Mutating a minibinder against a DUF3240 protein

The target is a DUF3240 domain-containing protein from Betaproteobacteria.

Target sequence: MPDDSPAPGLVLLTLVVPVDLEEALSDLLLRAPDLAGFTVVAAEGHGTSVALVEPAERVRGYARRVYVQTVAQRARADALLAAIRAALPHANLYFWMTPVLAGGRLA

Starting minibinder sequence: SRELVKEMSVEVTPLEQDNGENSYVVTLYVTLKSGAEAKSYQRLTVDEFEKADMDDVVDYQLAMAIFTLANVN

Folding the sequences together gives this model.
């Protein structure tokens, strides 16, 4: 059951995507309405939380991934996830959200 | 914080929105002295870009890049 809390505020949306999909995801995010910015970092995935899918990844024992993070209102983050699912329906993507209690420029 | 930075560069490119209006994308490429790399994008409307202090925009993007690198490690 959803709780009776007030409308959700800001969240930090994190996406983990295969490196070959970085450009497609970035293009989608750059054109998304009401999304001002995002950050991409390269990371190599180790362990069981990231599937090894490329032959080179199987040889090296790790996955080539990027992390993408953006701060957005919860409804916008949900809409982004829906758009990503529609545009990249078979992509091996992981996501999570964490609450952002407050954010902005102080001066 | 710039003291952590080995290299950085800034690229400004125009982006036409789906509604035909123009915006600008400020892309920060950063390599830290640790070797960690990040790419931060900020989209600004024409009005925002004309009013922007670009040092402030870059400092914010650098802060977000460092935060993201720390958060994912």
């Amino acid at each position: 059951m959803p709780d009776d809390s007030p409308a959700p505020g800001l969240v930090l949306l994190t996406l983990v995507v295969p490196v070959d999909l970085e450009e497609a995801l970035s293009d989608l995010l750059l054109r998304a309405p009401d999304l001002a910015g995002f950050t991409v970092v390269a990371a190599e995935g180790h362990g069981t939380s990231v599937a090894l899918v490329e032959p080179a990844e199987r040889v090296r024992g790790y996955a080539r991934r990027v992390y993408v993070q953006t701060v957005a209102q919860r409804a916008r983050a949900d809409a982004l996830l829906a758009a990503i699912r529609a545009a990249l329906p078979h992509a091996n993507l992981y996501f999570w959200m964490t609450p952002v209690l407050a954010g902005g420029r102080l001066a | 914080s710039r003291e952590l930075v080995k290299e950085m560069s800034v690229e400004v490119t125009p982006l036409e929105q789906d509604n035909g209006e123009n915006s600008y994308v400020v892309t920060l490429y950063v390599t830290l002295k640790s070797g960690a790399e990040a790419k931060s994008y900020q989209r600004l409307t024409v009005d925002e870009f004309e009013k922007a202090d670009m040092d402030d925009v870059v400092d914010y993007q650098l802060a977000m890049a460092i935060f993201t690198l720390a958060n994912v490690n």

All structures and binding effects described here are computed, and none has been measured.

Consider Y41H in the starting binder. Does it raise, lower or preserve predicted binding? It preserves it. The binder's Tyr41 pairs its backbone with the target's Phe38 and rests against Leu30, Phe38 and Val40. Histidine keeps only the Phe38 interactions, which suggests the wider reach of tyrosine is dispensable. The starting design remains the incumbent, the best design so far, on which each step builds.

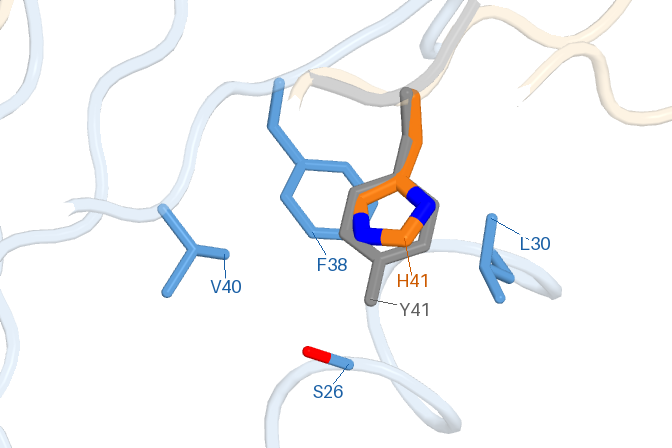
Y41H, with the old side chain in gray, the new one in orange and the target's Ser26, Leu30, Phe38 and Val40 in blue. Dashes in these pictures mark polar contacts in a single prediction; only those that persist from model to model count as bonds in the text.

How would D18Y+D56W change the interaction with the target? It likely wouldn't change it. The binder's Asp18 and Asp56 form salt bridges with the target's Arg31 and Arg105, respectively. Tyr18 finds no lasting partner, while Trp56 lies against Arg105. Neither bridge seems essential, though the new packing may offset a loss.

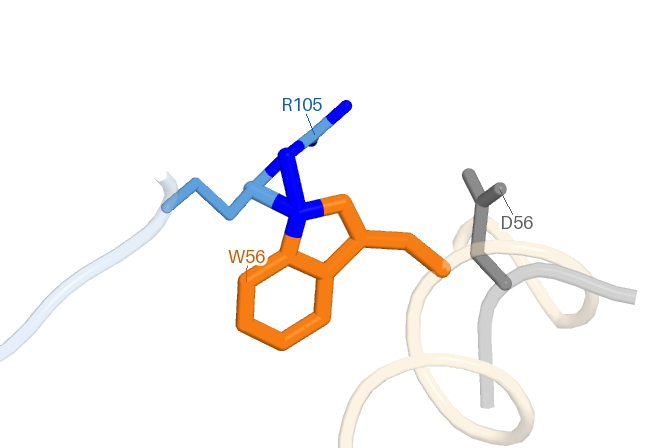
D56W beside the target's Arg105.

Does predicted binding get worse or better with R43K? Better, most likely. The binder's Arg43 donates hydrogen bonds to the target's backbone at Leu30, Ala32 and Leu35. Lysine gives up the Leu35 bond but keeps the rest, along with backbone pairing to the target's Ala36. Its compact charged tip may suit these carbonyls, although the contacts alone don't explain the gain. R43K joins the incumbent.

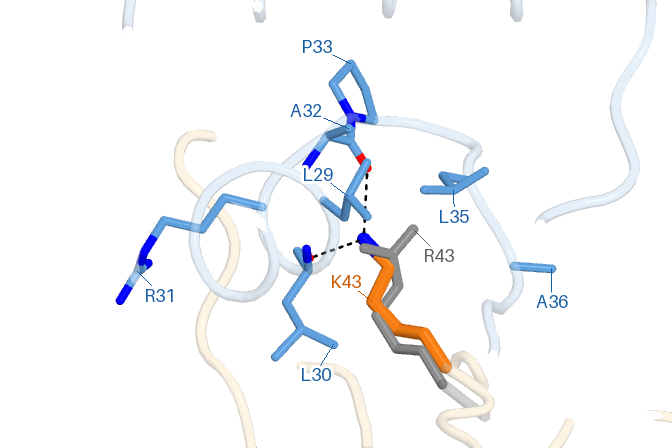
R43K among the target's Leu30, Ala32, Leu35 and Ala36.

Would V25F+K43R+N71Q make the binder better? Probably not; it looks far worse. On the binder, Phe25 still touches the target's Leu30, Gln71 still bonds to its Gln69, and Arg43 regains the bond to its Leu35 while leaning on Pro33 and Ala36. Undoing R43K plausibly costs something, but these contacts don't account for so large a drop.

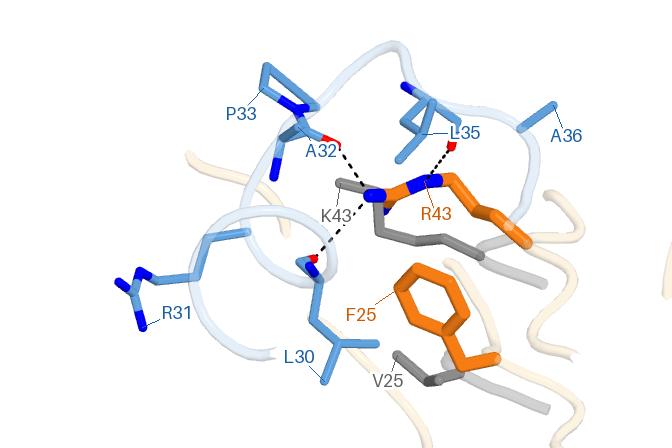
K43R and V25F near the target's Leu30, Pro33, Leu35 and Ala36.

Would you expect T68D to help this binder engage the target? No, it is predicted to hinder engagement. Thr68, on the binder's second helix, sits against the target's Thr39, Val41 and Gln69 and hydrogen-bonds to Gln69. Aspartate bonds to Thr39 instead and leaves Val41, and the binder's Asn71 also loses its bond to Gln69. A charge may be hard to accommodate in this packed spot.

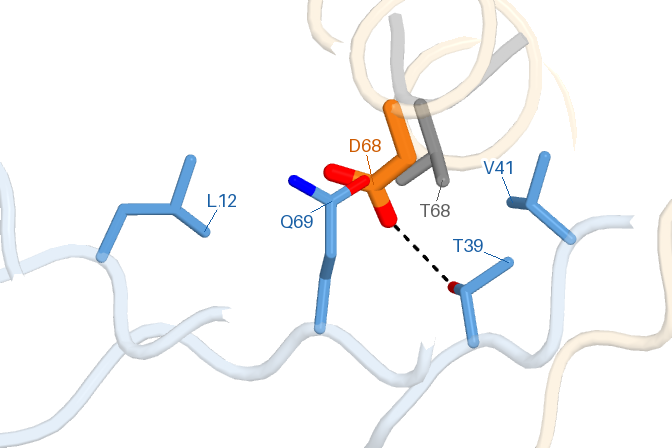
T68D with the target's Leu12, Thr39, Val41 and Gln69.

Which word fits T68S: beneficial, detrimental or neutral? Neutral, by prediction. Serine lacks threonine's methyl group and no longer packs against the target's Val41 or Gln69, but it still touches Thr39 and bonds to Gln69. Set beside the aspartate result, this suggests that a small, uncharged hydroxyl matters more than the methyl. The incumbent keeps Thr68.

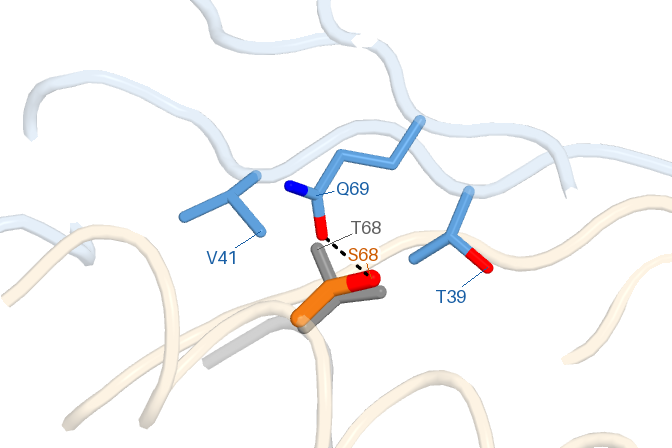
T68S facing the target's Thr39, Val41 and Gln69.

Consider Q42H. Does it raise, lower or preserve modelled binding? It preserves it. The binder's Gln42 only grazes the target's Ala36 and Gly37, whereas histidine settles against Ala36 and bonds to its backbone. The binder's Glu16 also picks up a backbone hydrogen bond to the target's Arg31. The added contacts bring no clear benefit, so the mutation is set aside.

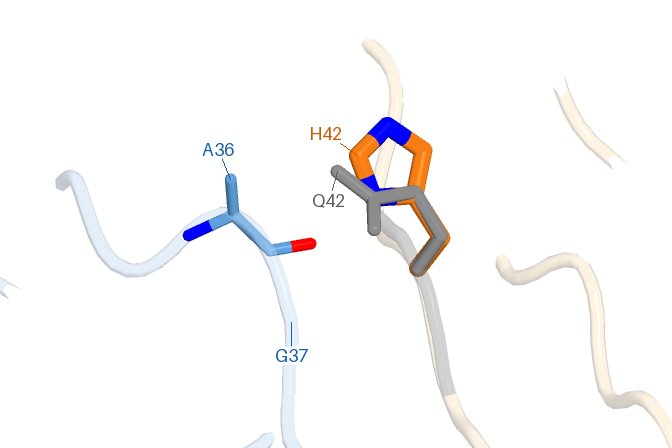
Q42H next to the target's Ala36 and Gly37.

How would L15D+Y41V+V72H change the interaction? It is predicted to weaken it. The binder's Asp15 trades packing against the target's Leu30 for a salt bridge with Arg31, and Val41 on the binder no longer reaches Leu30 or Val40. The binder's His72 adds contact with the target's Trp96, while its Asn71 lets go of Gln69. Uncovering the hydrophobic Leu30 may contribute, but this step isolates no cause.

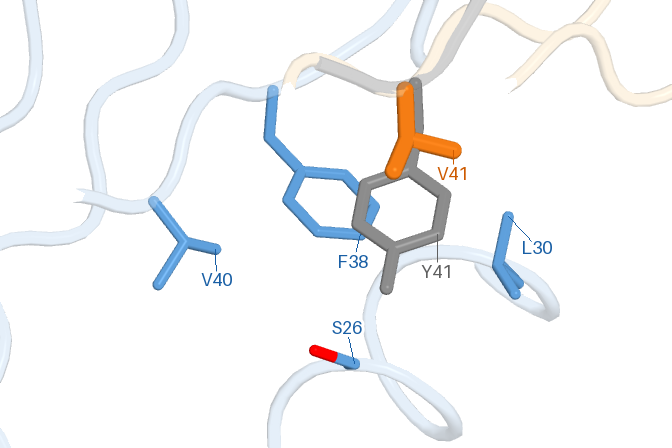
Y41V with the target's Leu30, Phe38 and Val40.

Does computed binding get worse or better with Q17F+S40Q? Better, most likely. The binder's Phe17 lies against the target's Arg31, which glutamine only brushed. The binder's Gln40 keeps serine's interactions with the target's Thr39 and is long enough to touch Phe38 and bond to its backbone. Elsewhere, the binder's Glu16 gains its bond to Arg31, and its Val72 slips off the target's Val41. Either mutation could be responsible, and both enter the incumbent.

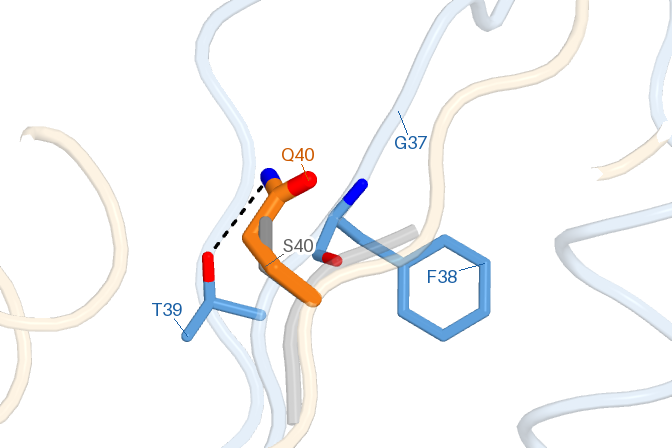
S40Q alongside the target's Gly37, Phe38 and Thr39.

Would D56E make the binder better? Probably not; it looks unchanged. Glutamate keeps the salt bridge to the target's Arg105, and its longer chain adds some packing there. With tryptophan also tolerated in an earlier pair, this binder position seems permissive.

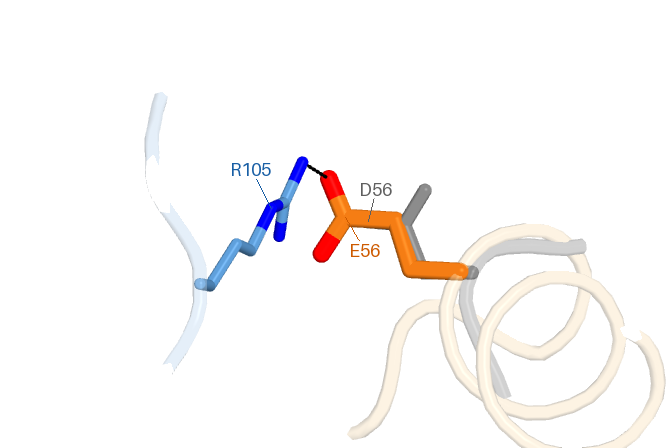
D56E beside the target's Arg105.

Would you expect Y41K to help the binder engage? No, predicted engagement seems unaffected. Lysine touches the target's Leu30 and Phe38, presumably through its hydrocarbon stem, and retains the backbone pairing with Phe38. Contact with the target's Val40 goes, as does the pairing between the binder's Lys43 and the target's Ala36. As with histidine, the tyrosine ring appears replaceable.

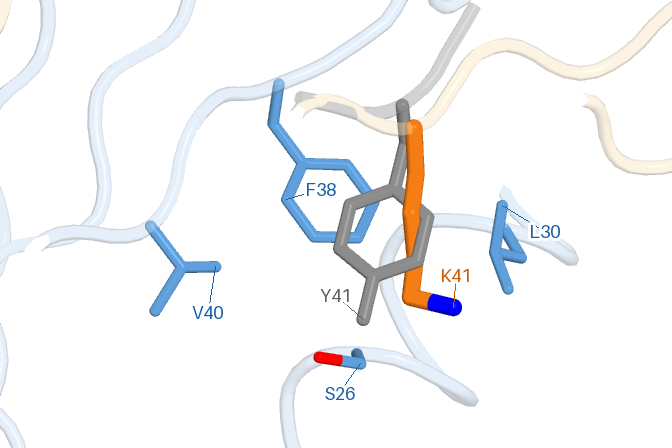
Y41K near the target's Leu30, Phe38 and Val40.

Is L15I beneficial, detrimental or neutral? Neutral, as computed. Leucine and isoleucine both rest against the target's Leu30 and Arg31, so similar hydrophobic bulk probably does the same job. The binder's Lys43 gains contacts with the target's Leu29, Leu30 and Leu35, but the incumbent stands.

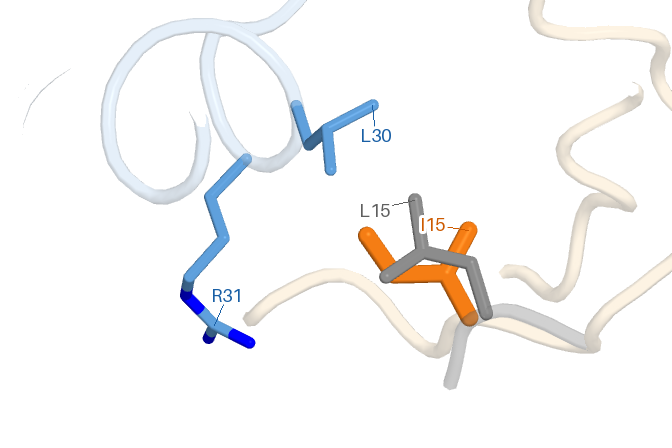
L15I with the target's Leu30 and Arg31.

Consider F17Q+Y29R. Does it raise, lower or preserve predicted binding? It preserves it. Restoring the binder's Gln17 leaves only a glancing touch on the target's Leu30 and Arg31, and the neighbouring Glu16 loses its bond to Arg31. Binder position 29 has no persistent contact either way. This hints that S40Q mattered more than Q17F in the earlier gain. The incumbent is unchanged.

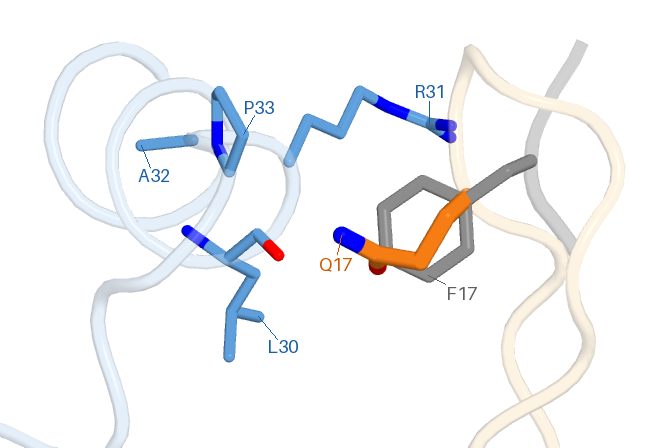
F17Q near the target's Leu30, Arg31, Ala32 and Pro33.

How would F17Q+T68S+L69I change the interaction? It is predicted to strengthen it. The binder's Gln17 comes away from the target, its Ser68 sheds some packing but keeps the bond to the target's Gln69, and its Ile69 replaces leucine against the target's Val41. The binder's Ala38 and Val72 now meet Val41 too, and its Glu37 pairs backbones with the target's Ala42, though its Tyr41 leaves Val40. A snugger fit around Val41 is a plausible reason, but L69I is not tested alone. All three mutations are carried forward.

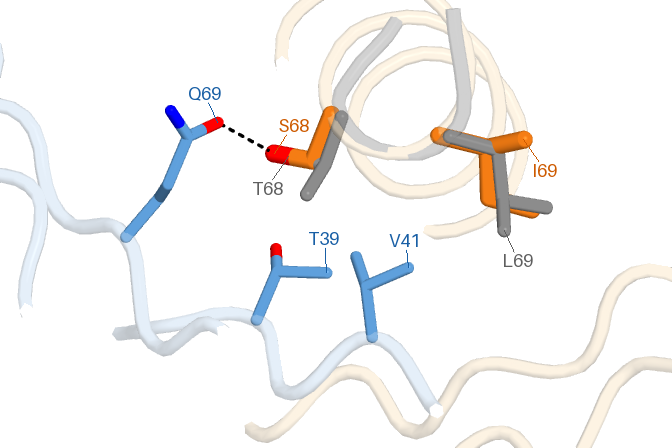
T68S and L69I facing the target's Thr39, Val41 and Gln69.

Does modelled binding get worse or better with Q17I+V72W? Far worse, most likely. The binder's Ile17 merely skims the target's Arg31. Its Val72 fits against the target's Val41, Tyr67 and Gln69, whereas tryptophan keeps only Tyr67 and reaches to Thr14 and Trp96. The bond from the binder's Asn71 to Gln69 disappears as well. Since position 17 has tolerated change, excess bulk at 72 is the likelier cause.

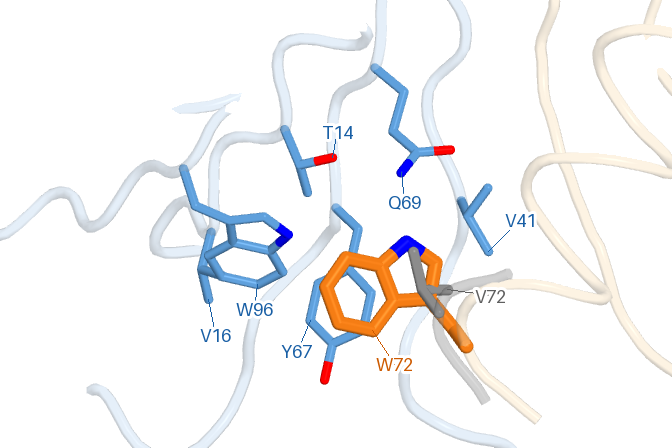
V72W among the target's Thr14, Val41, Tyr67, Gln69 and Trp96.

Would Q17D+N22D+E37K make the binder better? Probably not; it looks about the same. The binder's Asp17 meets the target's Arg31 and Pro33, and its neighbours Asp18 and Asn19 gain contacts there too. The binder's Lys37 keeps the backbone pairing with the target's Ala42 and touches Glu44, while its Asp22 stays uninvolved. Again, a broader interface brings no predicted advantage.

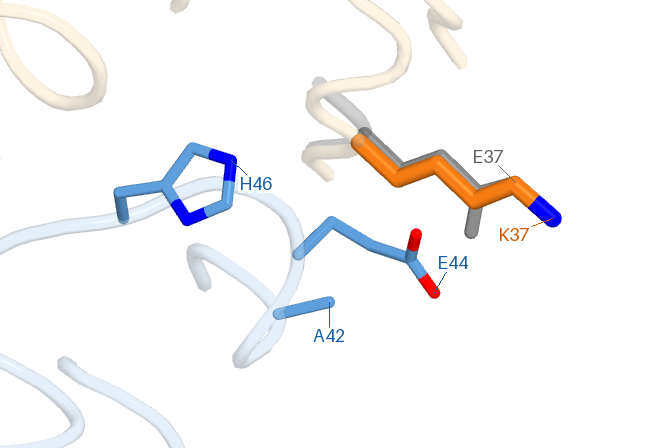
E37K with the target's Ala42, Glu44 and His46.

Would you expect D18P+K43W+N73E to help the binder engage? No, it is expected to hinder engagement. The binder's Trp43 leans on the target's Leu30 and Leu35 but forfeits the hydrogen bonds to the backbone of Leu30, Ala32 and Ala36. The binder's Pro18 and Glu73 offer little or no contact, and its Glu16 loses the bond to the target's Arg31. Packing probably substitutes poorly for lysine's bonds, though proline may share the blame.

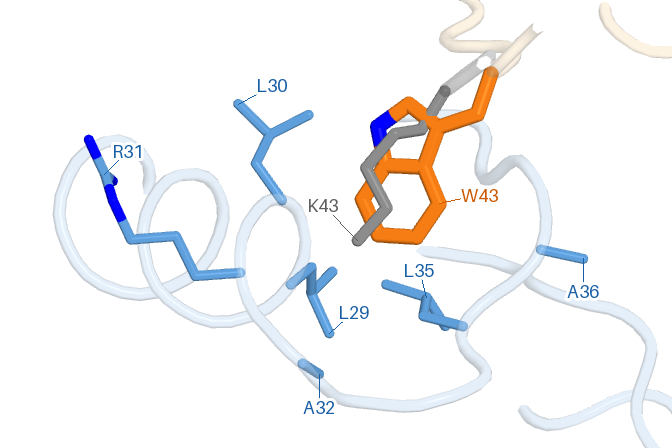
K43W among the target's Leu30, Ala32, Leu35 and Ala36.

Which describes A38M+K39I+N71L: beneficial, detrimental or neutral? Strongly detrimental, by prediction. The binder's Met38 still touches the target's Val41, but its Ile39 cannot make lysine's salt bridge with the target's Glu22, and its Leu71 swaps the Gln69 hydrogen bond for contact with the target's Leu12. The binder's Glu16, Phe67 and Val72 also lose contacts, while its Gln42 gains a bond to the target's Ala36. Stripping polar partners from Glu22 and Gln69 may explain the fall, but the effects cannot be separated.

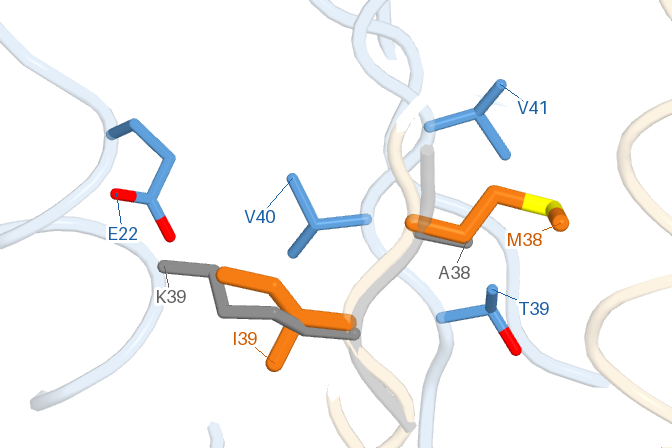
K39I and A38M near the target's Glu22, Thr39, Val40 and Val41.

The best design overall is R43K+S40Q+T68S+L69I. It ranks far above the start, and its interface is predicted with confidence.

Final sequence: SRELVKEMSVEVTPLEQDNGENSYVVTLYVTLKSGAEAKQYQKLTVDEFEKADMDDVVDYQLAMAIFSIANVN

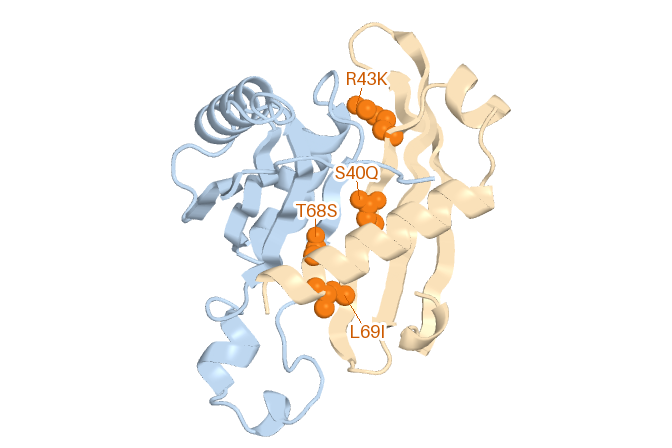
The final complex, with the target in pale blue, the binder in pale orange and side chains that differ from the start as orange spheres.

The predictions favor a binder whose third strand pairs with the target's backbone, joining binder positions 37, 39, 41 and 43 to the target's Ala42, Val40, Phe38 and Ala36. Along that strand, they prefer Lys43 for the carbonyls of the target's Leu30 and Ala32, probably Gln40 for its Phe38 and Thr39, and possibly Lys39 for its Glu22. Hydrophobic residues at binder positions 15 and 25 cover the target's Leu30, while position 41 accepts tyrosine, histidine or lysine.

On the binder's second helix, they favor a small hydroxyl at 68, Asn71 bonded to the target's Gln69, and modest branched side chains at 69 and 72 around the target's Val41. Binder positions 17, 42 and 56 look forgiving. The predictions argue against aspartate at 68 and, less certainly because the mutations came in groups, tryptophan at 43 or 72. They also discourage disturbing the hydrogen bond from binder position 71 to the target's Gln69, since every variant that loses it ranks lower.